Changing a nanobody's contact surface on a DUF4279 domain protein, round by round

Target, DUF4279 domain-containing protein from Colidextribacter sp. OB.20: MMMQTRNSCYTYFKITGDFDPDEVTHLLSLQPTRTWKIGDFRKNGTKYDFAVWEIGRCKEYDVFVENQMRKTIAPLLDKINLLNLIHRNNNVAFVLEIVPTIYVGDQEPCLAPPLDVIDFCHATRTEIDIDMYVYGIDE
Starting binder, a nanobody of 117 residues: QVQLVESGGGLVQSGDSLRLSCTASGRTFYLGNMGWYRQAPGKRRELVADITKVGSTNYADSVKGRFTISRDNTKDTVYLQMNSLKPEDTAVYYCNAHDRLRERDYWGKGTQVTVSS

The two are predicted to dock like this:
Amino acid sequence: MMMQTRNSCYTYFKITGDFDPDEVTHLLSLQPTRTWKIGDFRKNGTKYDFAVWEIGRCKEYDVFVENQMRKTIAPLLDKINLLNLIHRNNNVAFVLEIVPTIYVGDQEPCLAPPLDVIDFCHATRTEIDIDMYVYGIDE
Amino acid sequence: QVQLVESGGGLVQSGDSLRLSCTASGRTFYLGNMGWYRQAPGKRRELVADITKVGSTNYADSVKGRFTISRDNTKDTVYLQMNSLKPEDTAVYYCNAHDRLRERDYWGKGTQVTVSS
Repeated sequence: MMMQTRNSCYTYFKITGDFDPDEVTHLLSLQPTRTWKIGDFRKNGTKYDFAVWEIGRCKEYDVFVENQMRKTIAPLLDKINLLNLIHRNNNVAFVLEIVPTIYVGDQEPCLAPPLDVIDFCHATRTEIDIDMYVYGIDE
Repeated sequence: QVQLVESGGGLVQSGDSLRLSCTASGRTFYLGNMGWYRQAPGKRRELVADITKVGSTNYADSVKGRFTISRDNTKDTVYLQMNSLKPEDTAVYYCNAHDRLRERDYWGKGTQVTVSS
């Protein structure tokens, strides 16, 4: 192990549901990190019946995750009206995903969304989801 | 987290019918496709049938015309009606559901279906 802590986290903003990701890219003038369209194949050979548009997913080894939350939403802060238009015109959900990996015994992470992140999520009707992975439990 | 519980497996004779059920519980708001896979001894787990939230179905060639998948979204339950069963349908049948939120699949523990001659 070449790092002082094994704990890591990545965050991303996701639009998921019934929509065209290419239209989102054009409307927001932002390149997504990952997309798929309805009808694209999954790994198991079936097709997606929903679409995704994501931005973010930069993994960091930092127990204070507020900075990466801010980095994730930073390109979206001047697009709130456009995001609300997308939300209103499509059957979609917006989600800020927070994905920590935590090893028991390492320093506890700080997973507190700061007020500016909370304000953005409220203004855009964005759900906050913490998808935590924990290792080192004796069960 | 979502849990999937299968029921309806058993031992039957060739030509018989069985109906499998699978109910999802927990955080089910984001469930997408649900379906059935099976695994016979020494073989890979294979898709049998799946069904989207809006009712679109997909079947493996080996079961078309004999098996019917259906779904009750108000109960978060998927069904597999298996008619004209053959010994080659013998397998553990696994319920599968896709989580649109976290982009991963949930699996049941499986139910054994055994078809004797």

The site is a mostly stranded face of the target, and it is rich in charge. Acidic residues (E97, E127, D129, D131, with D18 and D49 in loops) lie near basic ones (K14, R34, R42, R57). Between them are less polar surfaces: A93, V95, W36, Y48 and F50. Numbering runs sequentially along each chain, so the nanobody positions do not follow an antibody scheme.

In the starting binder, most contacts came from CDR3. R102 paired with target D129 and D131, R104 with D131, R100 with D49, E103 with R34 and R57, and D105 with R42. H98 touched R42, and L101 packed on V95. In CDR1, R27 paired with D129 and Y30 hydrogen-bonded to E127, while T52 in CDR2 packed on D49.

Every structure and every ranking here was computed by a structure prediction model, from how it judged each variant's interface; nothing was measured. In each round, mutations were made to the parent, the best design up to that point.

1. Round 1 combined N33A in CDR1 with R102F in CDR3. The predicted effect was negative, and the parent was kept. In the parent, R102 paired with target D129 and D131, bonded to the backbone of I130 and packed on D131, whereas N33 made only slight contact with R42, K47 and D49. The model could not place the variant confidently, so its new contacts are unknown. Phenylalanine has no charge to offer the two aspartates, which may be why the pair failed, but A33 was not tested apart from it.

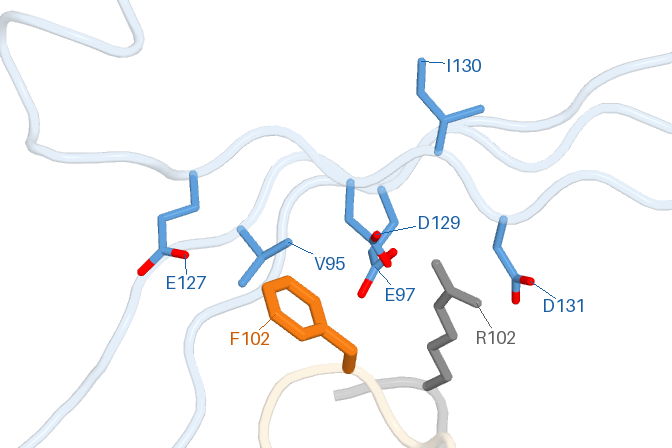
Close-up of R102F with target residues V95, E97, E127, D129, I130 and D131; the old side chain is gray, the new one orange and the target's residues blue. The close-ups each come from a single predicted structure, whose polar contacts are dashed; the text counts only contacts that most of the models share.

2. Round 2 paired N33W with R102G. The variant was less likely to bind, by the model, and the parent stayed. Again no reliable placement came out, so what W33 would touch cannot be said. Glycine has no side chain with which to replace the arginine's salt bridges to target D129 and D131, a likely part of the loss. Because position 33 changed too, the round does not separate the two effects.

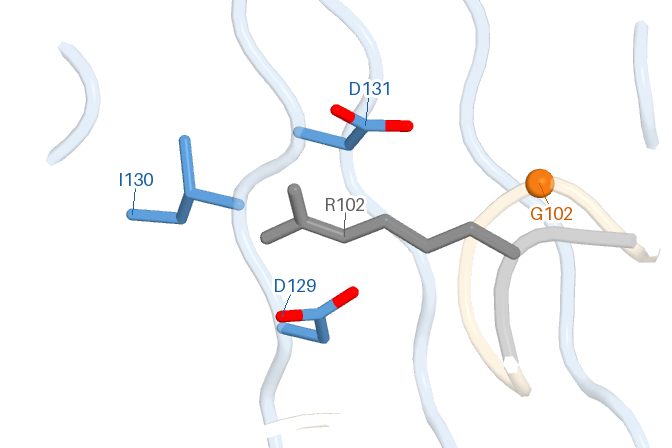
Close-up of R102G with target residues D129, I130 and D131.

3. Round 3 brought together T52E in CDR2 and L101D and E103Q in CDR3. It ranked worse than the parent, which was retained. T52 had packed on target D49, L101 on V95 and D129, and E103 had paired with R34 and R57 while packing on W36. None of the replacements could be read in a trustworthy pose. Two of them put a new acid beside a target aspartate, and the third removed a charge facing two arginines, so charge is a plausible cause. Which mutation mattered most is open.

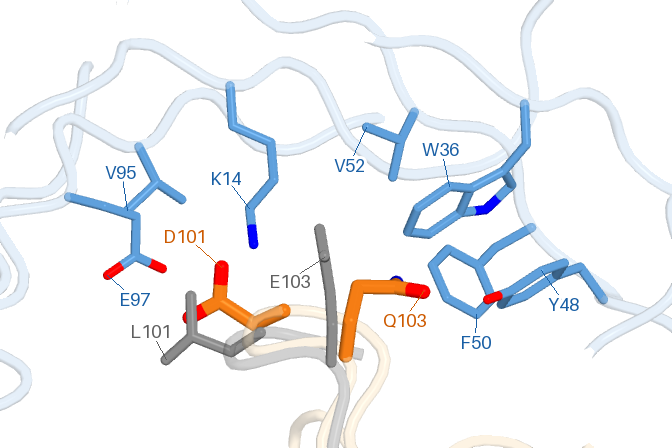
Close-up of L101D and E103Q, with the variant laid onto the earlier design's pose, and target residues K14, W36, Y48, F50, V52, V95 and E97.

4. Round 4 was the single mutation R102N. It was predicted to destabilize the complex, so the parent did not change. Here the result belongs to position 102 alone. Asparagine is polar and can still hydrogen-bond, but it is shorter than arginine and uncharged. The model lost its confident placement once more, which suggests that polarity without positive charge is not enough beside target D129 and D131.

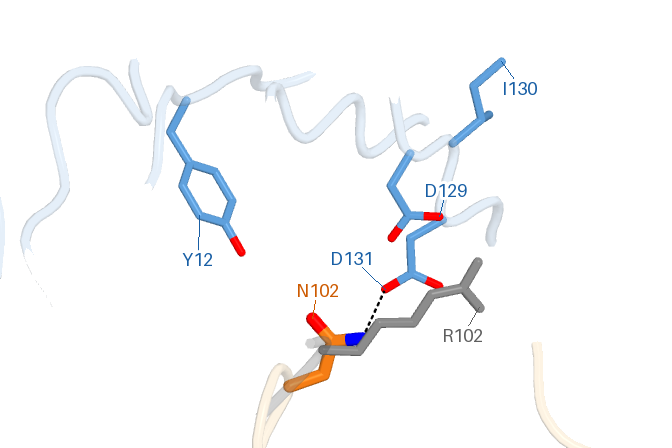
Close-up of R102N with target residues Y12, D129, I130 and D131.

5. Round 5 changed R27A in CDR1 together with R100K and L101S in CDR3. The model rated this set worse, and the parent was carried on. R27 had paired with target D129; R100 had paired with D49 and packed on F50; L101 had packed on V95 and D129. No dependable pose shows what replaced these contacts. Alanine gives up a charge and serine gives up greasy surface, either of which could have contributed, while lysine at least keeps the charge at 100.

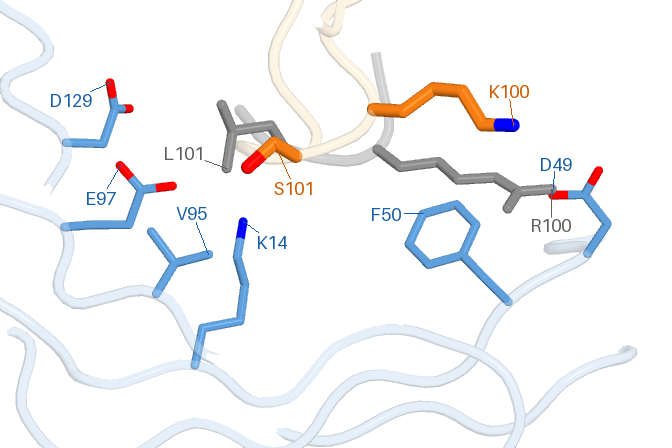
Close-up of L101S and R100K with target residues K14, D49, F50, V95, E97 and D129.

6. Round 6 tested T52I in CDR2 by itself. The predicted effect was close to nil, and the parent remained in place. Threonine had packed on target D49, and isoleucine packed on the same residue. The two side chains are similar in size, and the unchanged contact fits the unchanged ranking.

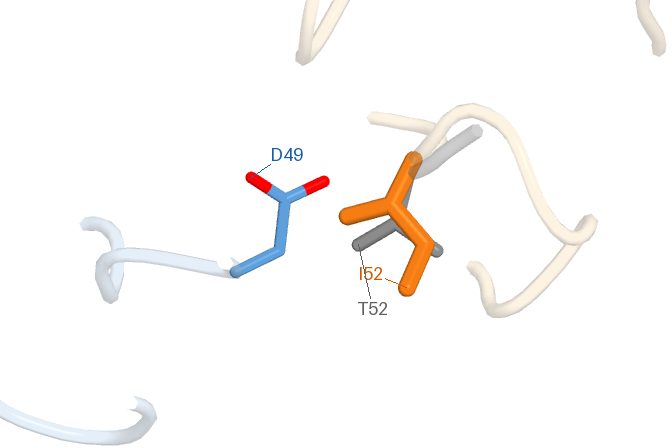
Close-up of T52I with target residue D49.

7. Round 7 made one mutation, R100H, in CDR3. The predicted effect was positive, and R100H became part of the parent. Arginine's salt bridge with target D49 was gone. In its place the histidine's backbone hydrogen-bonded to K14, and its side chain bonded to T16 and packed on T16 and F50. A smaller ring that can both pack and hydrogen-bond seems to have suited this spot better than a long charged chain.

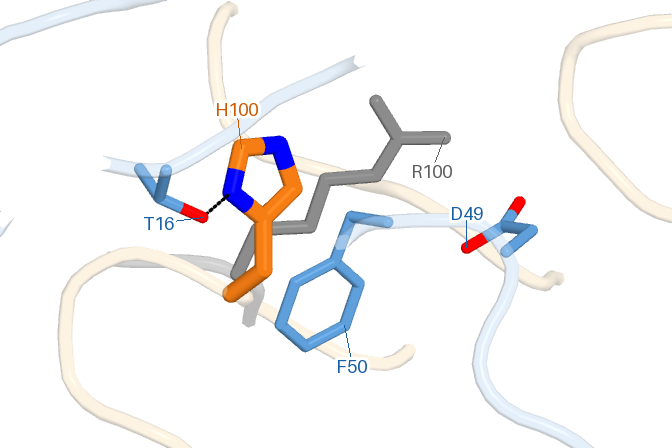
Close-up of R100H with target residues T16, D49 and F50.

8. Round 8 was F29K in CDR1. This variant was more likely to bind, by the model, and it replaced the parent. F29 had made no lasting contact with the target, while K29 formed a salt bridge with E127. Lysine's positive charge next to that acid is the simplest explanation.

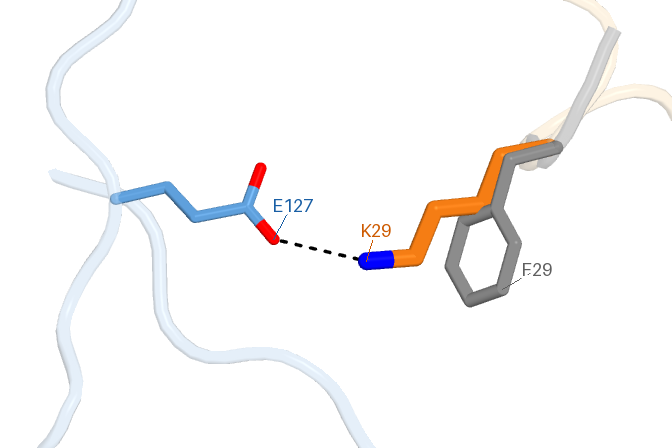
Close-up of F29K with target residue E127.

9. Round 9 joined R27K and G32S in CDR1 with D50I in CDR2. It ranked worse, leaving the parent as it was. R27 had by now been pairing with both target E127 and D129; K27 kept only D129. Elsewhere there were apparent gains, with S32 packing on F50 and I50 on T46, and N33 swapped a bond to the backbone of K47 for one to T46. The lost pairing with E127 may have outweighed these, but the contacts do not settle it.

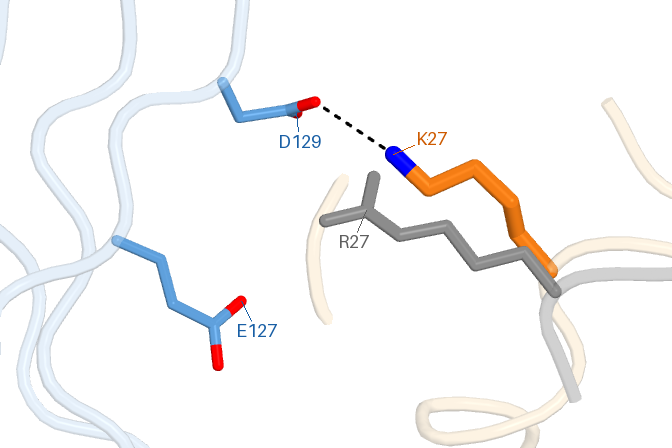
Close-up of R27K with target residues E127 and D129.

10. Round 10 changed Y30H in CDR1. The complex was predicted to be destabilized, and the mutation was not carried forward. Tyrosine had packed on target A93 and hydrogen-bonded to E127; histidine made only slight contact with either. Its smaller, more polar ring probably covers the nonpolar A93 less well.

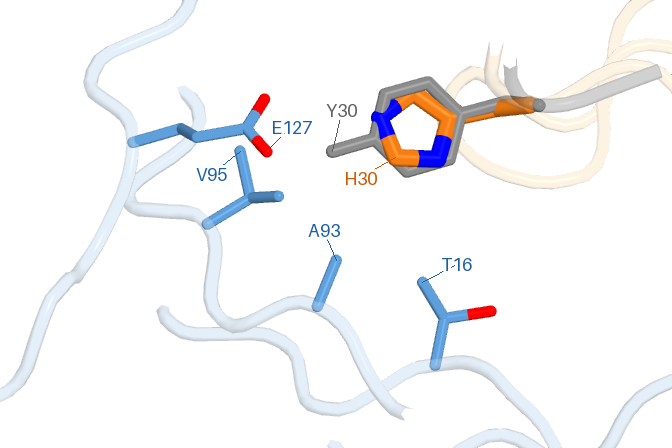
Close-up of Y30H with target residues T16, A93, V95 and E127.

11. Round 11 combined V54R in CDR2 with H98F in CDR3. The pair ranked better and became the new parent. V54 had lacked any steady contact, and R54 formed a salt bridge with target D18. At 98, the hydrogen bond to R42 was lost, but phenylalanine packed on both R42 and Y48. A new charge pair and a wider aromatic contact are both reasonable causes, and their shares cannot be told apart.

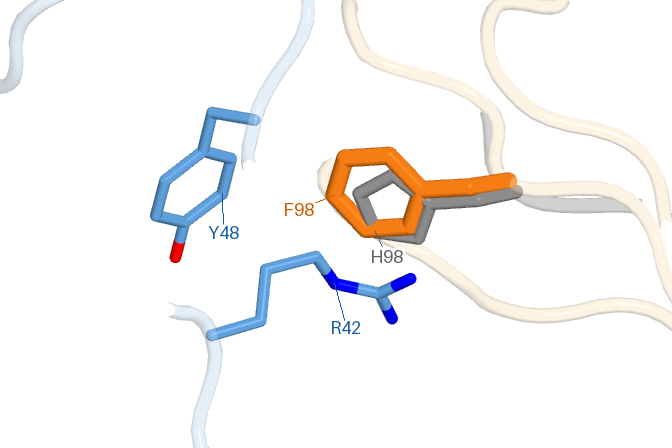
Close-up of H98F with target residues R42 and Y48.

12. Round 12 tried L31I in CDR1 with S56D in CDR2. The model saw essentially no difference, so the parent stood. Neither position had a steady contact with the target before or after, which is consistent with the flat result, even though S56D added a negative charge.

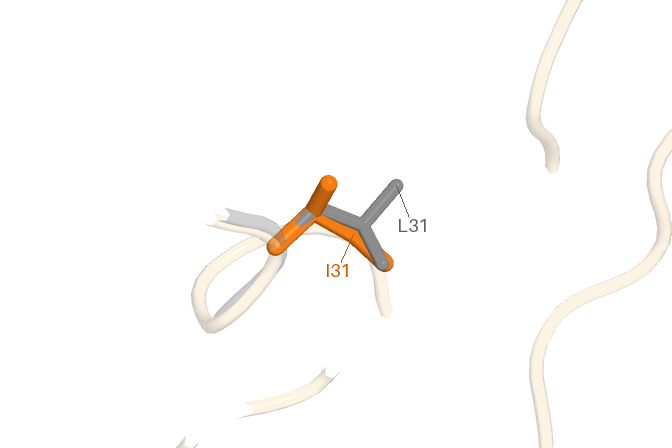
Close-up of L31I, with no target residue close enough to be drawn.

13. Round 13 put T28I and Y30F in CDR1 alongside K53R in CDR2. The predicted effect was positive, and all three entered the parent. I28 touched nothing steadily. F30 gave up the hydrogen bond to target E127 but packed on T16, A93 and V95. R53 formed salt bridges with D18 and D49 and packed on D49 and F50, where K53 had made only a backbone hydrogen bond to D49. H100 also moved its contacts from T16 to D49. The added charge pairs and nonpolar packing probably helped, in unknown proportion.

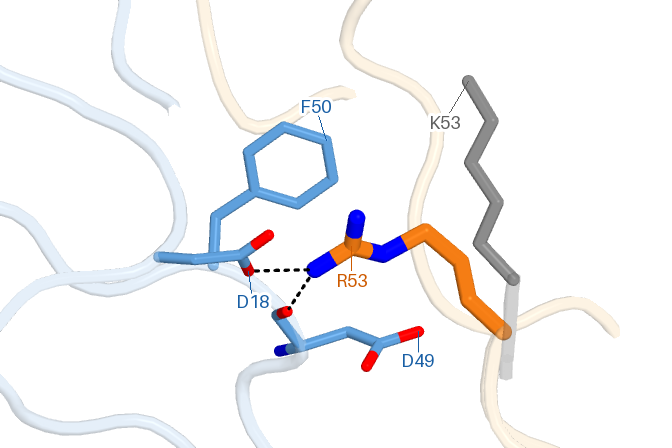
Close-up of K53R with target residues D18, D49 and F50.

14. Round 14 combined F30Y in CDR1 with D105N in CDR3. This was less likely to bind, by the model, and the parent was kept. Y30 regained its hydrogen bond to target E127 but lost its packing on T16 and V95. N105 still hydrogen-bonded to R42, without the salt bridge that D105 had made. H100 swung back from D49 to T16. Lost nonpolar contact and lost charge both fit the drop, and the round cannot rank them.

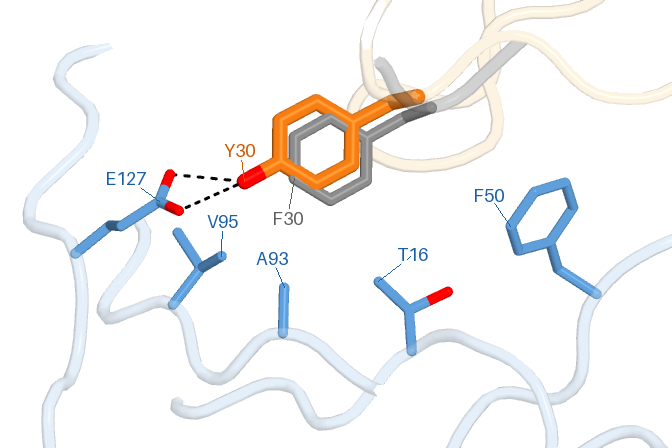
Close-up of F30Y with target residues T16, F50, A93, V95 and E127.

15. Round 15 joined F30Y in CDR1, N58D in CDR2 and H100G in CDR3. It ranked far worse, and the parent was unchanged. Y30 now packed on target F50 instead of T16, A93 and V95. D58 lost a slight contact with G45. G100 kept only faint contact with K14, T16 and F50, where H100 had bonded to the backbones of D49 and F50 and packed on both. Losing the histidine side chain is a likely contributor, though R27 also lost its pairing with D129 and L101 its packing on E97.

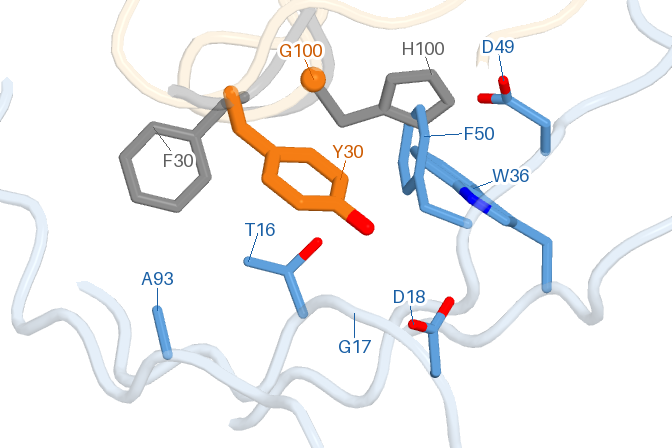
Close-up of H100G and F30Y with target residues T16, G17, D18, W36, D49, F50 and A93.

The best design overall was the parent set in round 13. It carries T28I, F29K, Y30F, K53R, V54R, H98F and R100H, and ranked far better than the start, though the model was only moderately confident in its interface.

Final binder: QVQLVESGGGLVQSGDSLRLSCTASGRIKFLGNMGWYRQAPGKRRELVADITRRGSTNYADSVKGRFTISRDNTKDTVYLQMNSLKPEDTAVYYCNAFDHLRERDYWGKGTQVTVSS

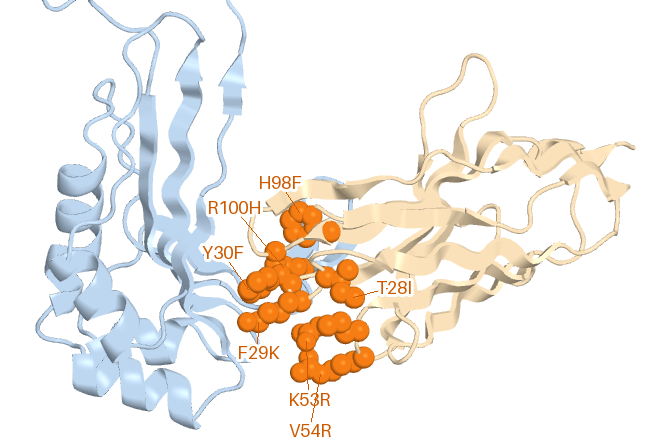
The whole final complex, with the target pale blue, the binder pale orange and the side chains that differ from the start as orange spheres.

What this target wants from a binder

The predictions favor positive charge set against the target's acids. The clearest case is R102, facing D129 and D131: asparagine alone ranked worse there, and phenylalanine and glycine did so in company. K29 opposite E127 was favored on its own. R53 and R54, near D18 and D49, came in with other mutations, so their support is less direct. R27 is probably best left as arginine, since alanine and lysine both appeared in sets that ranked worse.

Position 30 appears to want a large aromatic side chain against A93 and V95. Histidine alone ranked worse than tyrosine, and phenylalanine looks better than tyrosine, although every comparison of those two included other mutations. At 100, histidine beat arginine directly, while lysine and glycine ranked worse only in mixed sets. F98 against R42 and Y48 is promising but was never isolated.

L101, E103 and D105 are best kept, with some doubt, as their replacements were always tested in combination. L101 offers nonpolar packing on V95, and the two acids face target arginines. Position 52 tolerated either threonine or isoleucine. What the predictions advise against is removing charge opposite a charged partner, placing an acid beside the target's aspartates, or expecting much from positions that do not reach the target.